The target was a flavin reductase-like protein from Actinomycetes.

Target sequence: MTTTAPNPLLGEDFRRAFRGYPAGVAIITAQGAAGPVGITSSSVASISADPAVLGFSLQALRGSAAEIAVASSVLVHLLTADNVALARRFAASGNTRFGVDTAWSTLGSGEPLLHDTGTVLRCTPLTRTEVGQALVVTAAVTEIHDAESLAAPLVYQNRSYHCVSAWTALP

Starting minibinder sequence: SEAFDRELERLARQLRAYGRERLAERVVQRYERMKRRGASPEELEDYLIFIEGTVKVLRKRAEARRAQ

The two are predicted to dock like this:
Amino acid sequence: MTTTAPNPLLGEDFRRAFRGYPAGVAIITAQGAAGPVGITSSSVASISADPAVLGFSLQALRGSAAEIAVASSVLVHLLTADNVALARRFAASGNTRFGVDTAWSTLGSGEPLLHDTGTVLRCTPLTRTEVGQALVVTAAVTEIHDAESLAAPLVYQNRSYHCVSAWTALP
Amino acid sequence: SEAFDRELERLARQLRAYGRERLAERVVQRYERMKRRGASPEELEDYLIFIEGTVKVLRKRAEARRAQ
Repeated sequence: MTTTAPNPLLGEDFRRAFRGYPAGVAIITAQGAAGPVGITSSSVASISADPAVLGFSLQALRGSAAEIAVASSVLVHLLTADNVALARRFAASGNTRFGVDTAWSTLGSGEPLLHDTGTVLRCTPLTRTEVGQALVVTAAVTEIHDAESLAAPLVYQNRSYHCVSAWTALP
Repeated sequence: SEAFDRELERLARQLRAYGRERLAERVVQRYERMKRRGASPEELEDYLIFIEGTVKVLRKRAEARRAQ
């Protein structure tokens, strides 16, 4: 069967298959109409080095995701193992993401910057393509701020957060 | 600019004061590389804001420890 019609059984198998597939973890932030917005994402991927382009998907265009979908620039924070609480905060529904417990400020260019994360990339969207209920965004990377951090990168797999290190490297 | 250079120096001193000497060294080297590559004033300012965020977190942690 092709992908032209909904198939609930295939959709469920698809979700199960990707639940076990490890992904890096990021937070995407933007300035929204009523203040800063942000969401945790495991869909950020390198697309091209020259030109520097990354991509990500937005699964439901409501709330913070809707604001990010129309933003003229965004920050992508590549998270580390020290950022699990932050990742949870920006993934959870119904909480205050930019409240008193979140360390953040505004870049000169206007985007909300989360403090003490990994590498931060400033991005300007290039394409926005609807695929089912999702929006696939590609974005040009205009600034890269390297944390120079030694913290291990954050990984999401099987509904849990993990990290990788020299101890897990294979020959 | 001269003002940005002074601000980076200030941030680096604060990083060292919080025991992050290696980080301060890397931050100074990164800033100098950005200047050599012709980074715009906006890029340099954004980097300073980025490092200031790290310093603010370190300061808050140090203050919390003294309050215990």

All structures and binding outcomes described here were computed, and none was measured.

## Step 1: M34L/R61K

The binder changes M34L/R61K increased predicted affinity. On helix 3, K61 kept the salt bridge that arginine had made with target D116, while position 34 on helix 2 had no lasting target contact before or after. Binder L23 also gained packing against target A147. Neither change was tested alone, so neither can take the credit. Both were carried into the template, the running best design on which each later step was built.

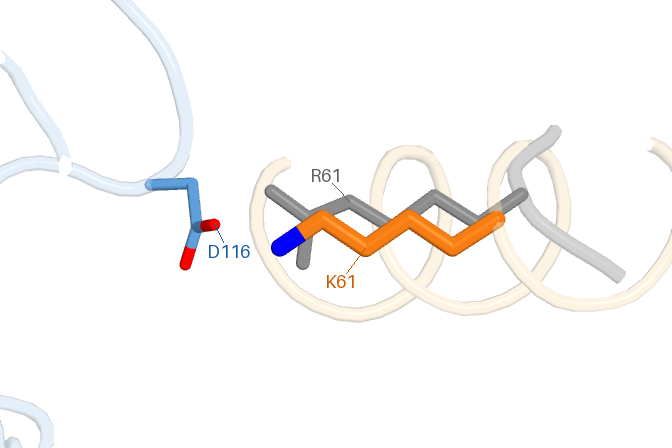
R61K beside target D116, with the old side chain in gray, the new one in orange and the target in blue. Dashes in these pictures mark polar contacts in a single prediction; a bond that most other predictions lack is treated as absent in the text.

## Step 2: D46T

With D46T on helix 3, the binder ranked worse than the template. The aspartate had rested against target L107 and E143, despite sharing the latter's charge, and had hydrogen-bonded to the backbone of target G108. Threonine touched target L107 and H145 but lacked that bond, a loss that may have outweighed the relief of repulsion.

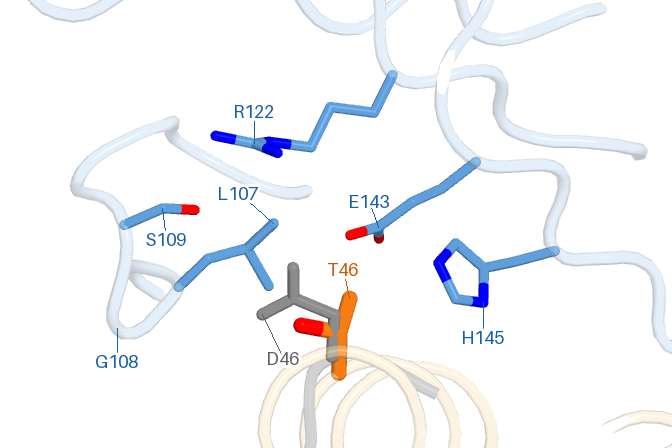
D46T among target L107, G108, E143 and H145.

## Step 3: R26D

R26D, on helix 2, was predicted to be strongly deleterious. The arginine had lain against target E148, whereas the shorter, negative aspartate found no stable partner and was plausibly repelled. Binder R20 gained a salt bridge to E148, but binder L23, R30 and F50 lost their respective contacts with target A147, I144 and V120.

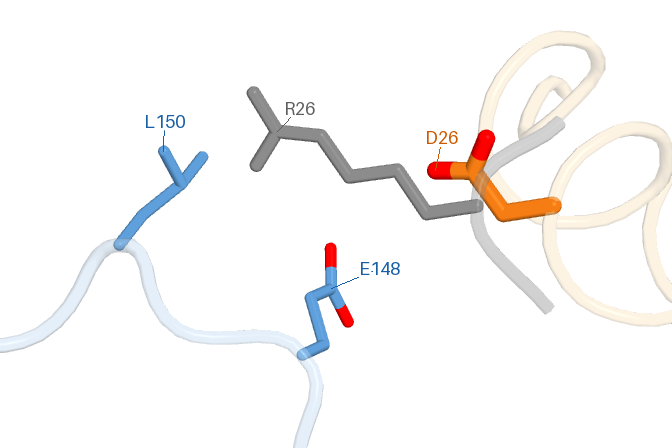
R26D near target E148 and L150.

## Step 4: F50T

Predicted affinity decreased sharply with F50T. From helix 3, the phenylalanine had contacted target L113, V120, H145, D146 and A147. The threonine variant could not be placed reliably on the target, which suggested that a small polar side chain was a poor substitute for a broad hydrophobic ring.

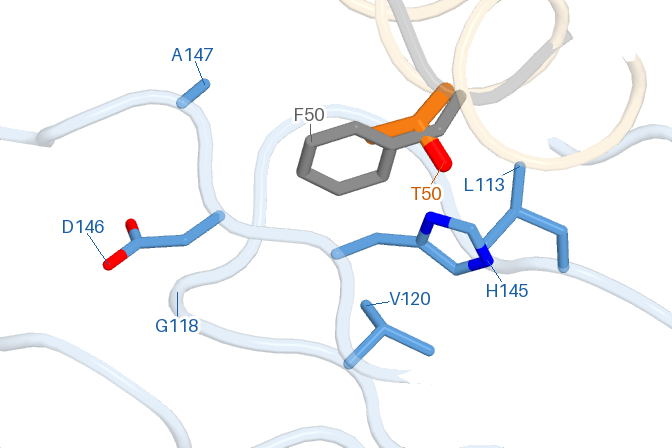
F50T overlaid on the template's pose, with target L113, V120, H145, D146 and A147.

## Step 5: V57L

The modelled interaction became much weaker with V57L. The valine, on helix 3, had sat against target D116. Leucine reaches farther and may not have fitted there, but the variant's binding geometry was too uncertain to confirm this.

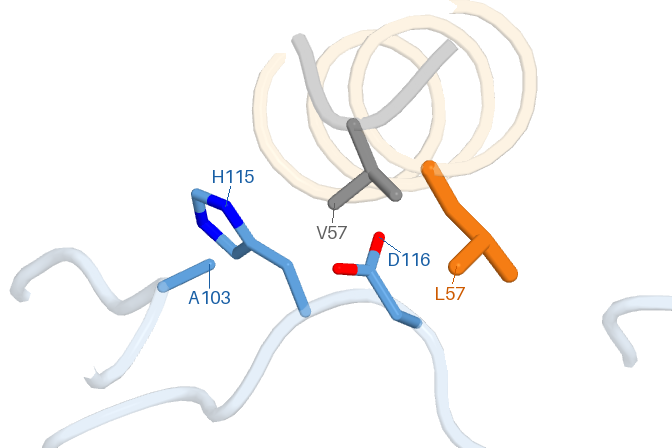
V57L with target A103, H115 and D116.

## Step 6: T54I

T54I, also on helix 3, ranked far worse. The threonine had only grazed target D116, and with isoleucine no dependable arrangement of the complex emerged. The change removed a hydroxyl and added bulk, but so marginal a contact did not explain the size of the effect.

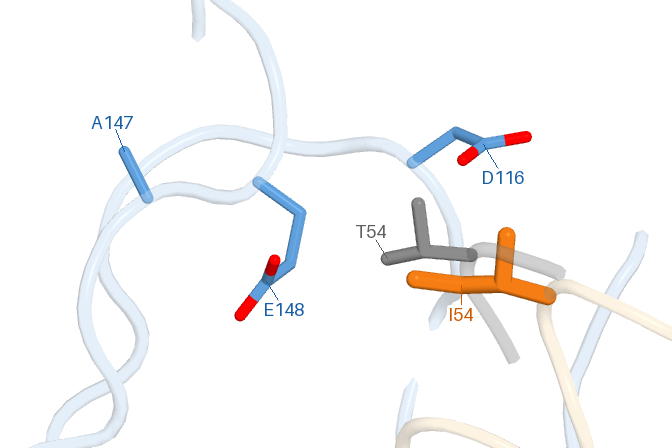
T54I near target D116, A147 and E148.

## Step 7: K61I

Predicted affinity was much lower with K61I. Lysine, like arginine before it, had formed a salt bridge with target D116, which isoleucine cannot do. The variant's placement was uncertain, but the comparison pointed to a need for positive charge at this end of helix 3.

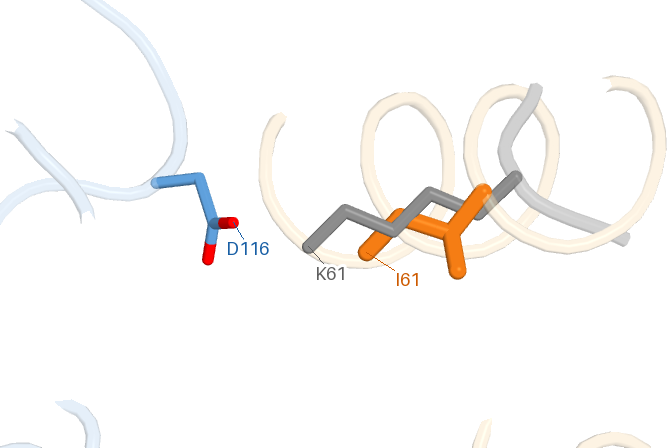
K61I superimposed on the template's pose, beside target D116.

## Step 8: D46L/Y47A

Together, D46L/Y47A greatly decreased predicted affinity. In the template, D46 had bonded to the backbone of target G108, and its helix 3 neighbor Y47 had leaned on target H145. A leucine side chain cannot hydrogen-bond, and alanine offers little packing surface. Either loss could have mattered, and there was no trustworthy model of the new contacts.

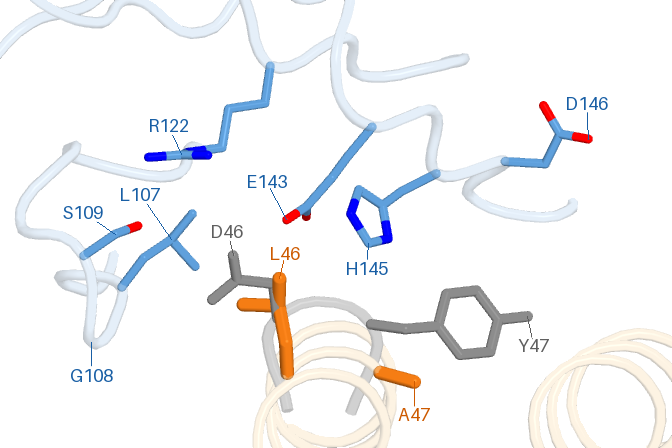
D46L/Y47A with target L107, G108, E143 and H145.

## Step 9: E42K/K56S

The helix 3 pair E42K/K56S ranked far below the template. Binder E42 had been close to the like charge of target E143, and the new lysine lay against target S109. Binder K56 had brushed target H115, whereas serine made no persistent contact. Binder D46 and Y47 also lost their packing against target E143 and H145, respectively. The cost could not be assigned to either change alone.

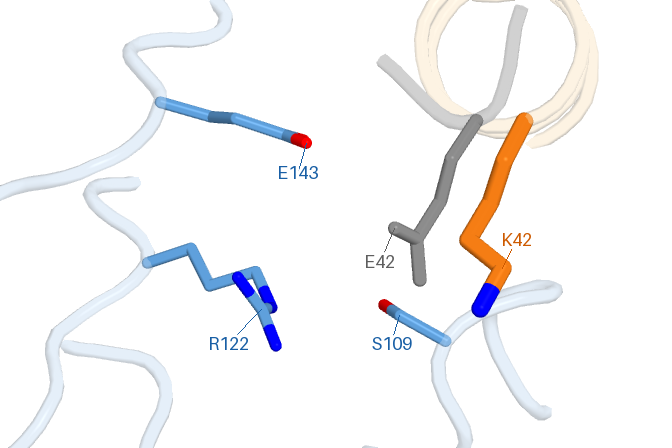
E42K near target S109, R122 and E143.

## Step 10: E43R

E43R, on helix 3, weakened the modelled interaction. Arginine kept the glutamate's packing against target E143 and added a salt bridge to it. However, binder L23, D46 and Y47 no longer packed against target A147, E143 and H145, respectively. The new charge pair may have come at the expense of the surrounding fit.

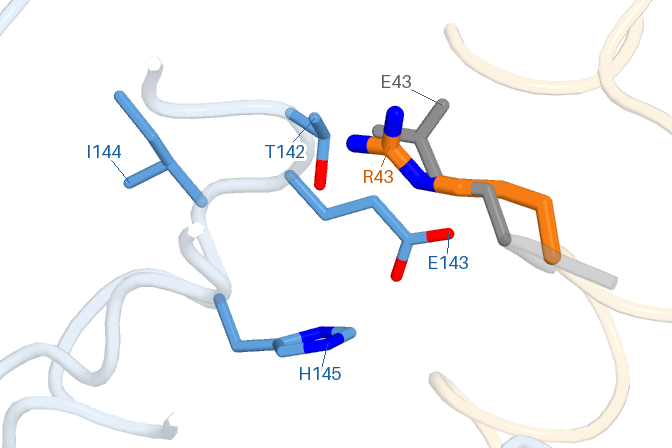
E43R beside the target strand from T142 to H145.

## Step 11: E43Q

At the same position, E43Q was predicted to be highly deleterious. Glutamine is close in shape to the glutamate that had touched target E143, yet the binder no longer took up a well-defined position. The contacts offered no explanation.

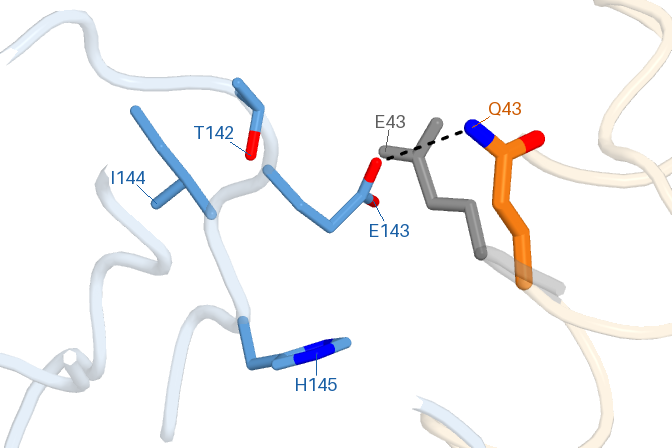
E43Q with target T142, E143, I144 and H145.

## Step 12: D46S

D46S lowered predicted affinity steeply. Serine may have been too short to reproduce the aspartate's packing against target L107 and its bond to the target G108 backbone, although the predicted complex was too unreliable to show this.

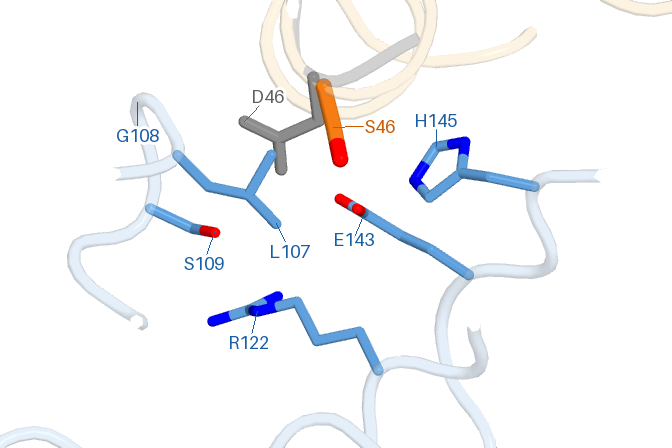
D46S laid onto the template's pose, with target L107, G108, S109 and E143.

## Step 13: D46N

With D46N, the modelled interaction became stronger, and this variant became the template. Asparagine preserved the packing against target L107 and the bond to the G108 backbone. It also hydrogen-bonded to the backbone and side chain of target S109, and to target E143.

Asparagine has nearly the shape of aspartate, but is neutral and can donate hydrogen bonds. It probably turned a repulsive neighbor into a partner while keeping its hold on the target loop. Removing the charge was evidently not enough, since threonine and serine had done that too.

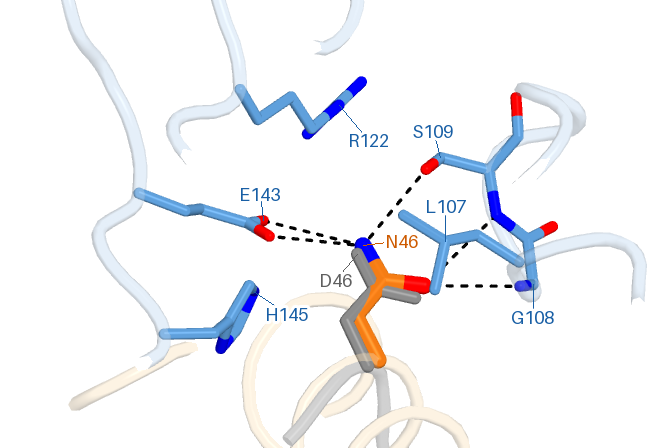
D46N among target L107, G108, S109 and E143.

## Step 14: R30K

R30K, on helix 2, was predicted to be neutral and was not retained. Lysine maintained the arginine's hydrogen bond to the backbone of target I144 and added a salt bridge with target D146. Surface charge pairs often gain little over their interactions with water, which may have been the case here.

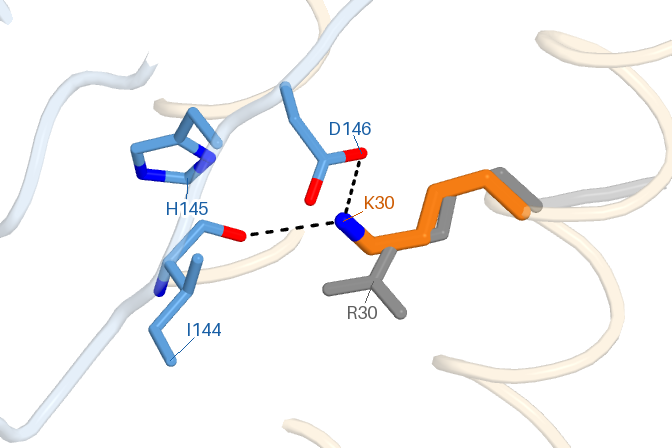
R30K beside target I144, H145 and D146.

## Step 15: Y47L

Predicted affinity was higher with Y47L, which joined the template. Leucine rested against target H145 as tyrosine had, and the contact differences lay elsewhere. Binder R20 gained a hydrogen bond to the backbone of target A147, while binder L23 and E45 gained packing against target E148 and G108, respectively. Binder E42 lost both a salt bridge with target R122 and its proximity to the like-charged target E143. The smaller hydrophobic side chain may have let the helices settle more favorably.

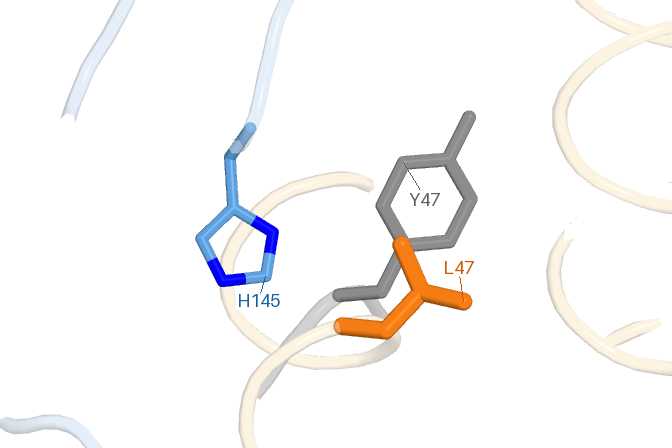
Y47L next to target H145.

## Step 16: E43K

E43K ranked about level with the template and was not adopted. Lysine kept the packing against target E143 and removed the pairing of like charges. As with arginine and glutamine on an earlier template, relieving this apparent repulsion brought no predicted gain.

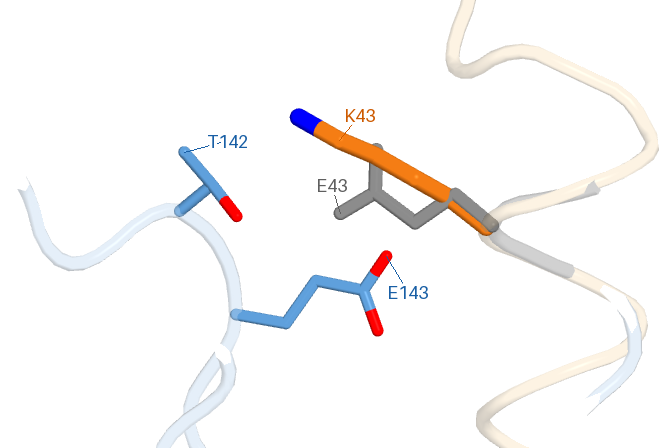
E43K with target T142 and E143.

## Step 17: F50A

F50A made the modelled interaction far weaker. The ring had spanned target L113, H145, D146 and A147, and without it the binder had no convincing placement. Like the threonine variant, this suggested that the patch needed a large side chain to cover it.

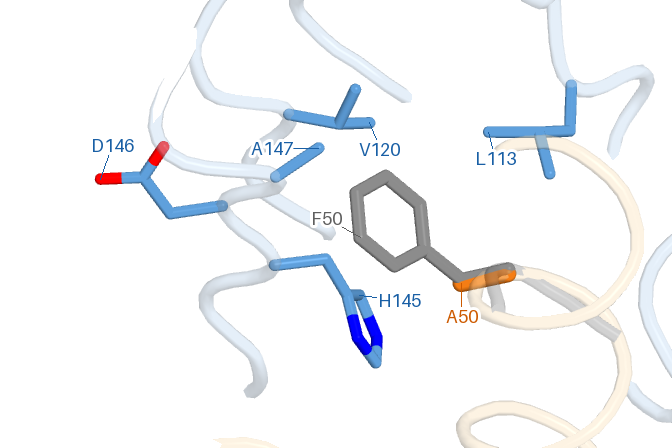
F50A overlaid on the template's pose, with target L113, V120, H145, D146 and A147.

## Step 18: L23W/F50M

Predicted affinity decreased with L23W/F50M. On helix 2, tryptophan kept the leucine's contacts with target A147 and E148 and also reached D146. Methionine touched target L113, V120 and H145 but gave up the phenylalanine's contacts with D146 and A147. Binder R26 lost its packing and salt bridge with target E148, and binder R20 took these over while losing its bond to the target A147 backbone. The decline was milder than with F50T or F50A, perhaps because methionine retained hydrophobic bulk, though its effect could not be separated from that of L23W.

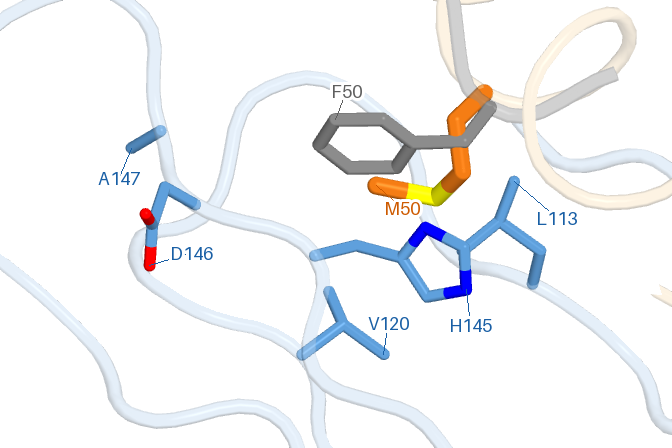
F50M among target L113, V120, H145, D146 and A147.

## Step 19: R26Y/N46D

R26Y/N46D ranked much worse, leaving the template unchanged. Tyrosine lay against target D146 and E148 but could not replace the arginine's salt bridge to E148. Aspartate again put a negative charge beside target E143 and lost the hydrogen bonds to that residue and to the target S109 backbone. Binder L23, E45 and L47 also lost packing contacts. Both changes worsened the charge match with the target, so both may have contributed.

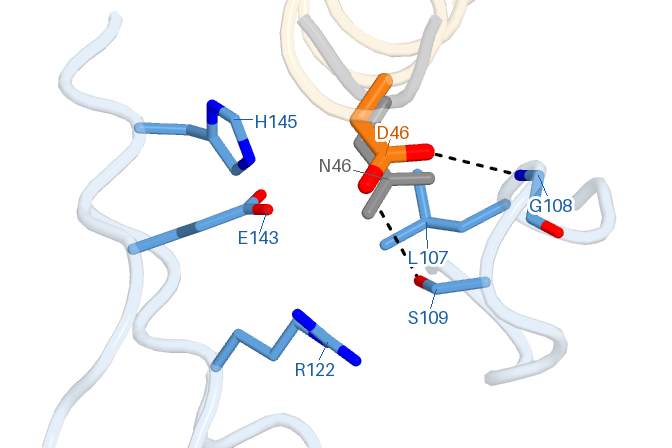
N46D with target L107, G108, S109 and E143.

## The final design

The best design was the template from step 15, which carried M34L/D46N/Y47L/R61K. It ranked far better than the starting binder, and its interface was predicted with confidence.

Final sequence: SEAFDRELERLARQLRAYGRERLAERVVQRYERLKRRGASPEELENLLIFIEGTVKVLRKKAEARRAQ

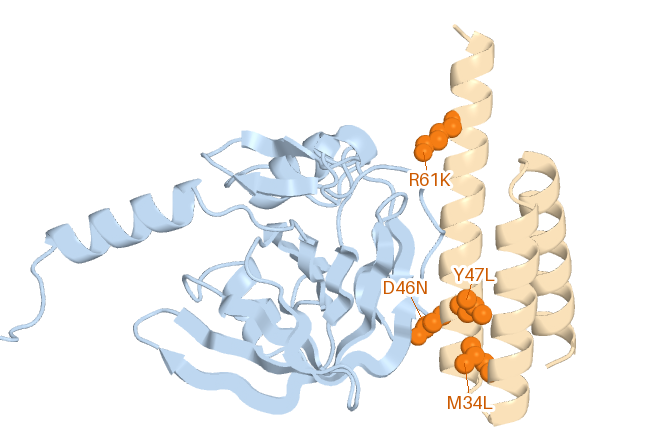
The final complex, with the target in pale blue, the binder in pale orange and the side chains that differ from the start as orange spheres.

## What the predictions favored

On binder helix 3, the predictions favored phenylalanine at position 50 to cover the target patch around L113, H145 and A147. They preferred asparagine at 46, bonding to target G108, S109 and E143, and leucine over tyrosine at 47, against target H145. Positive side chains flanked this center, with binder R26 facing target E148 and lysine or arginine at 61 facing target D116. Either basic residue served at binder position 30, which bonded to the target I144 backbone.

The predictions argued against small side chains at binder position 50, an acid at 26, loss of the charge at 61, and bulkier hydrophobic residues at 54 or 57. New salt bridges from binder positions 30 and 43 brought no predicted benefit. Overall, the modelled interaction was strongest when changes refined existing contacts and left the surrounding packing and backbone hydrogen bonds in place.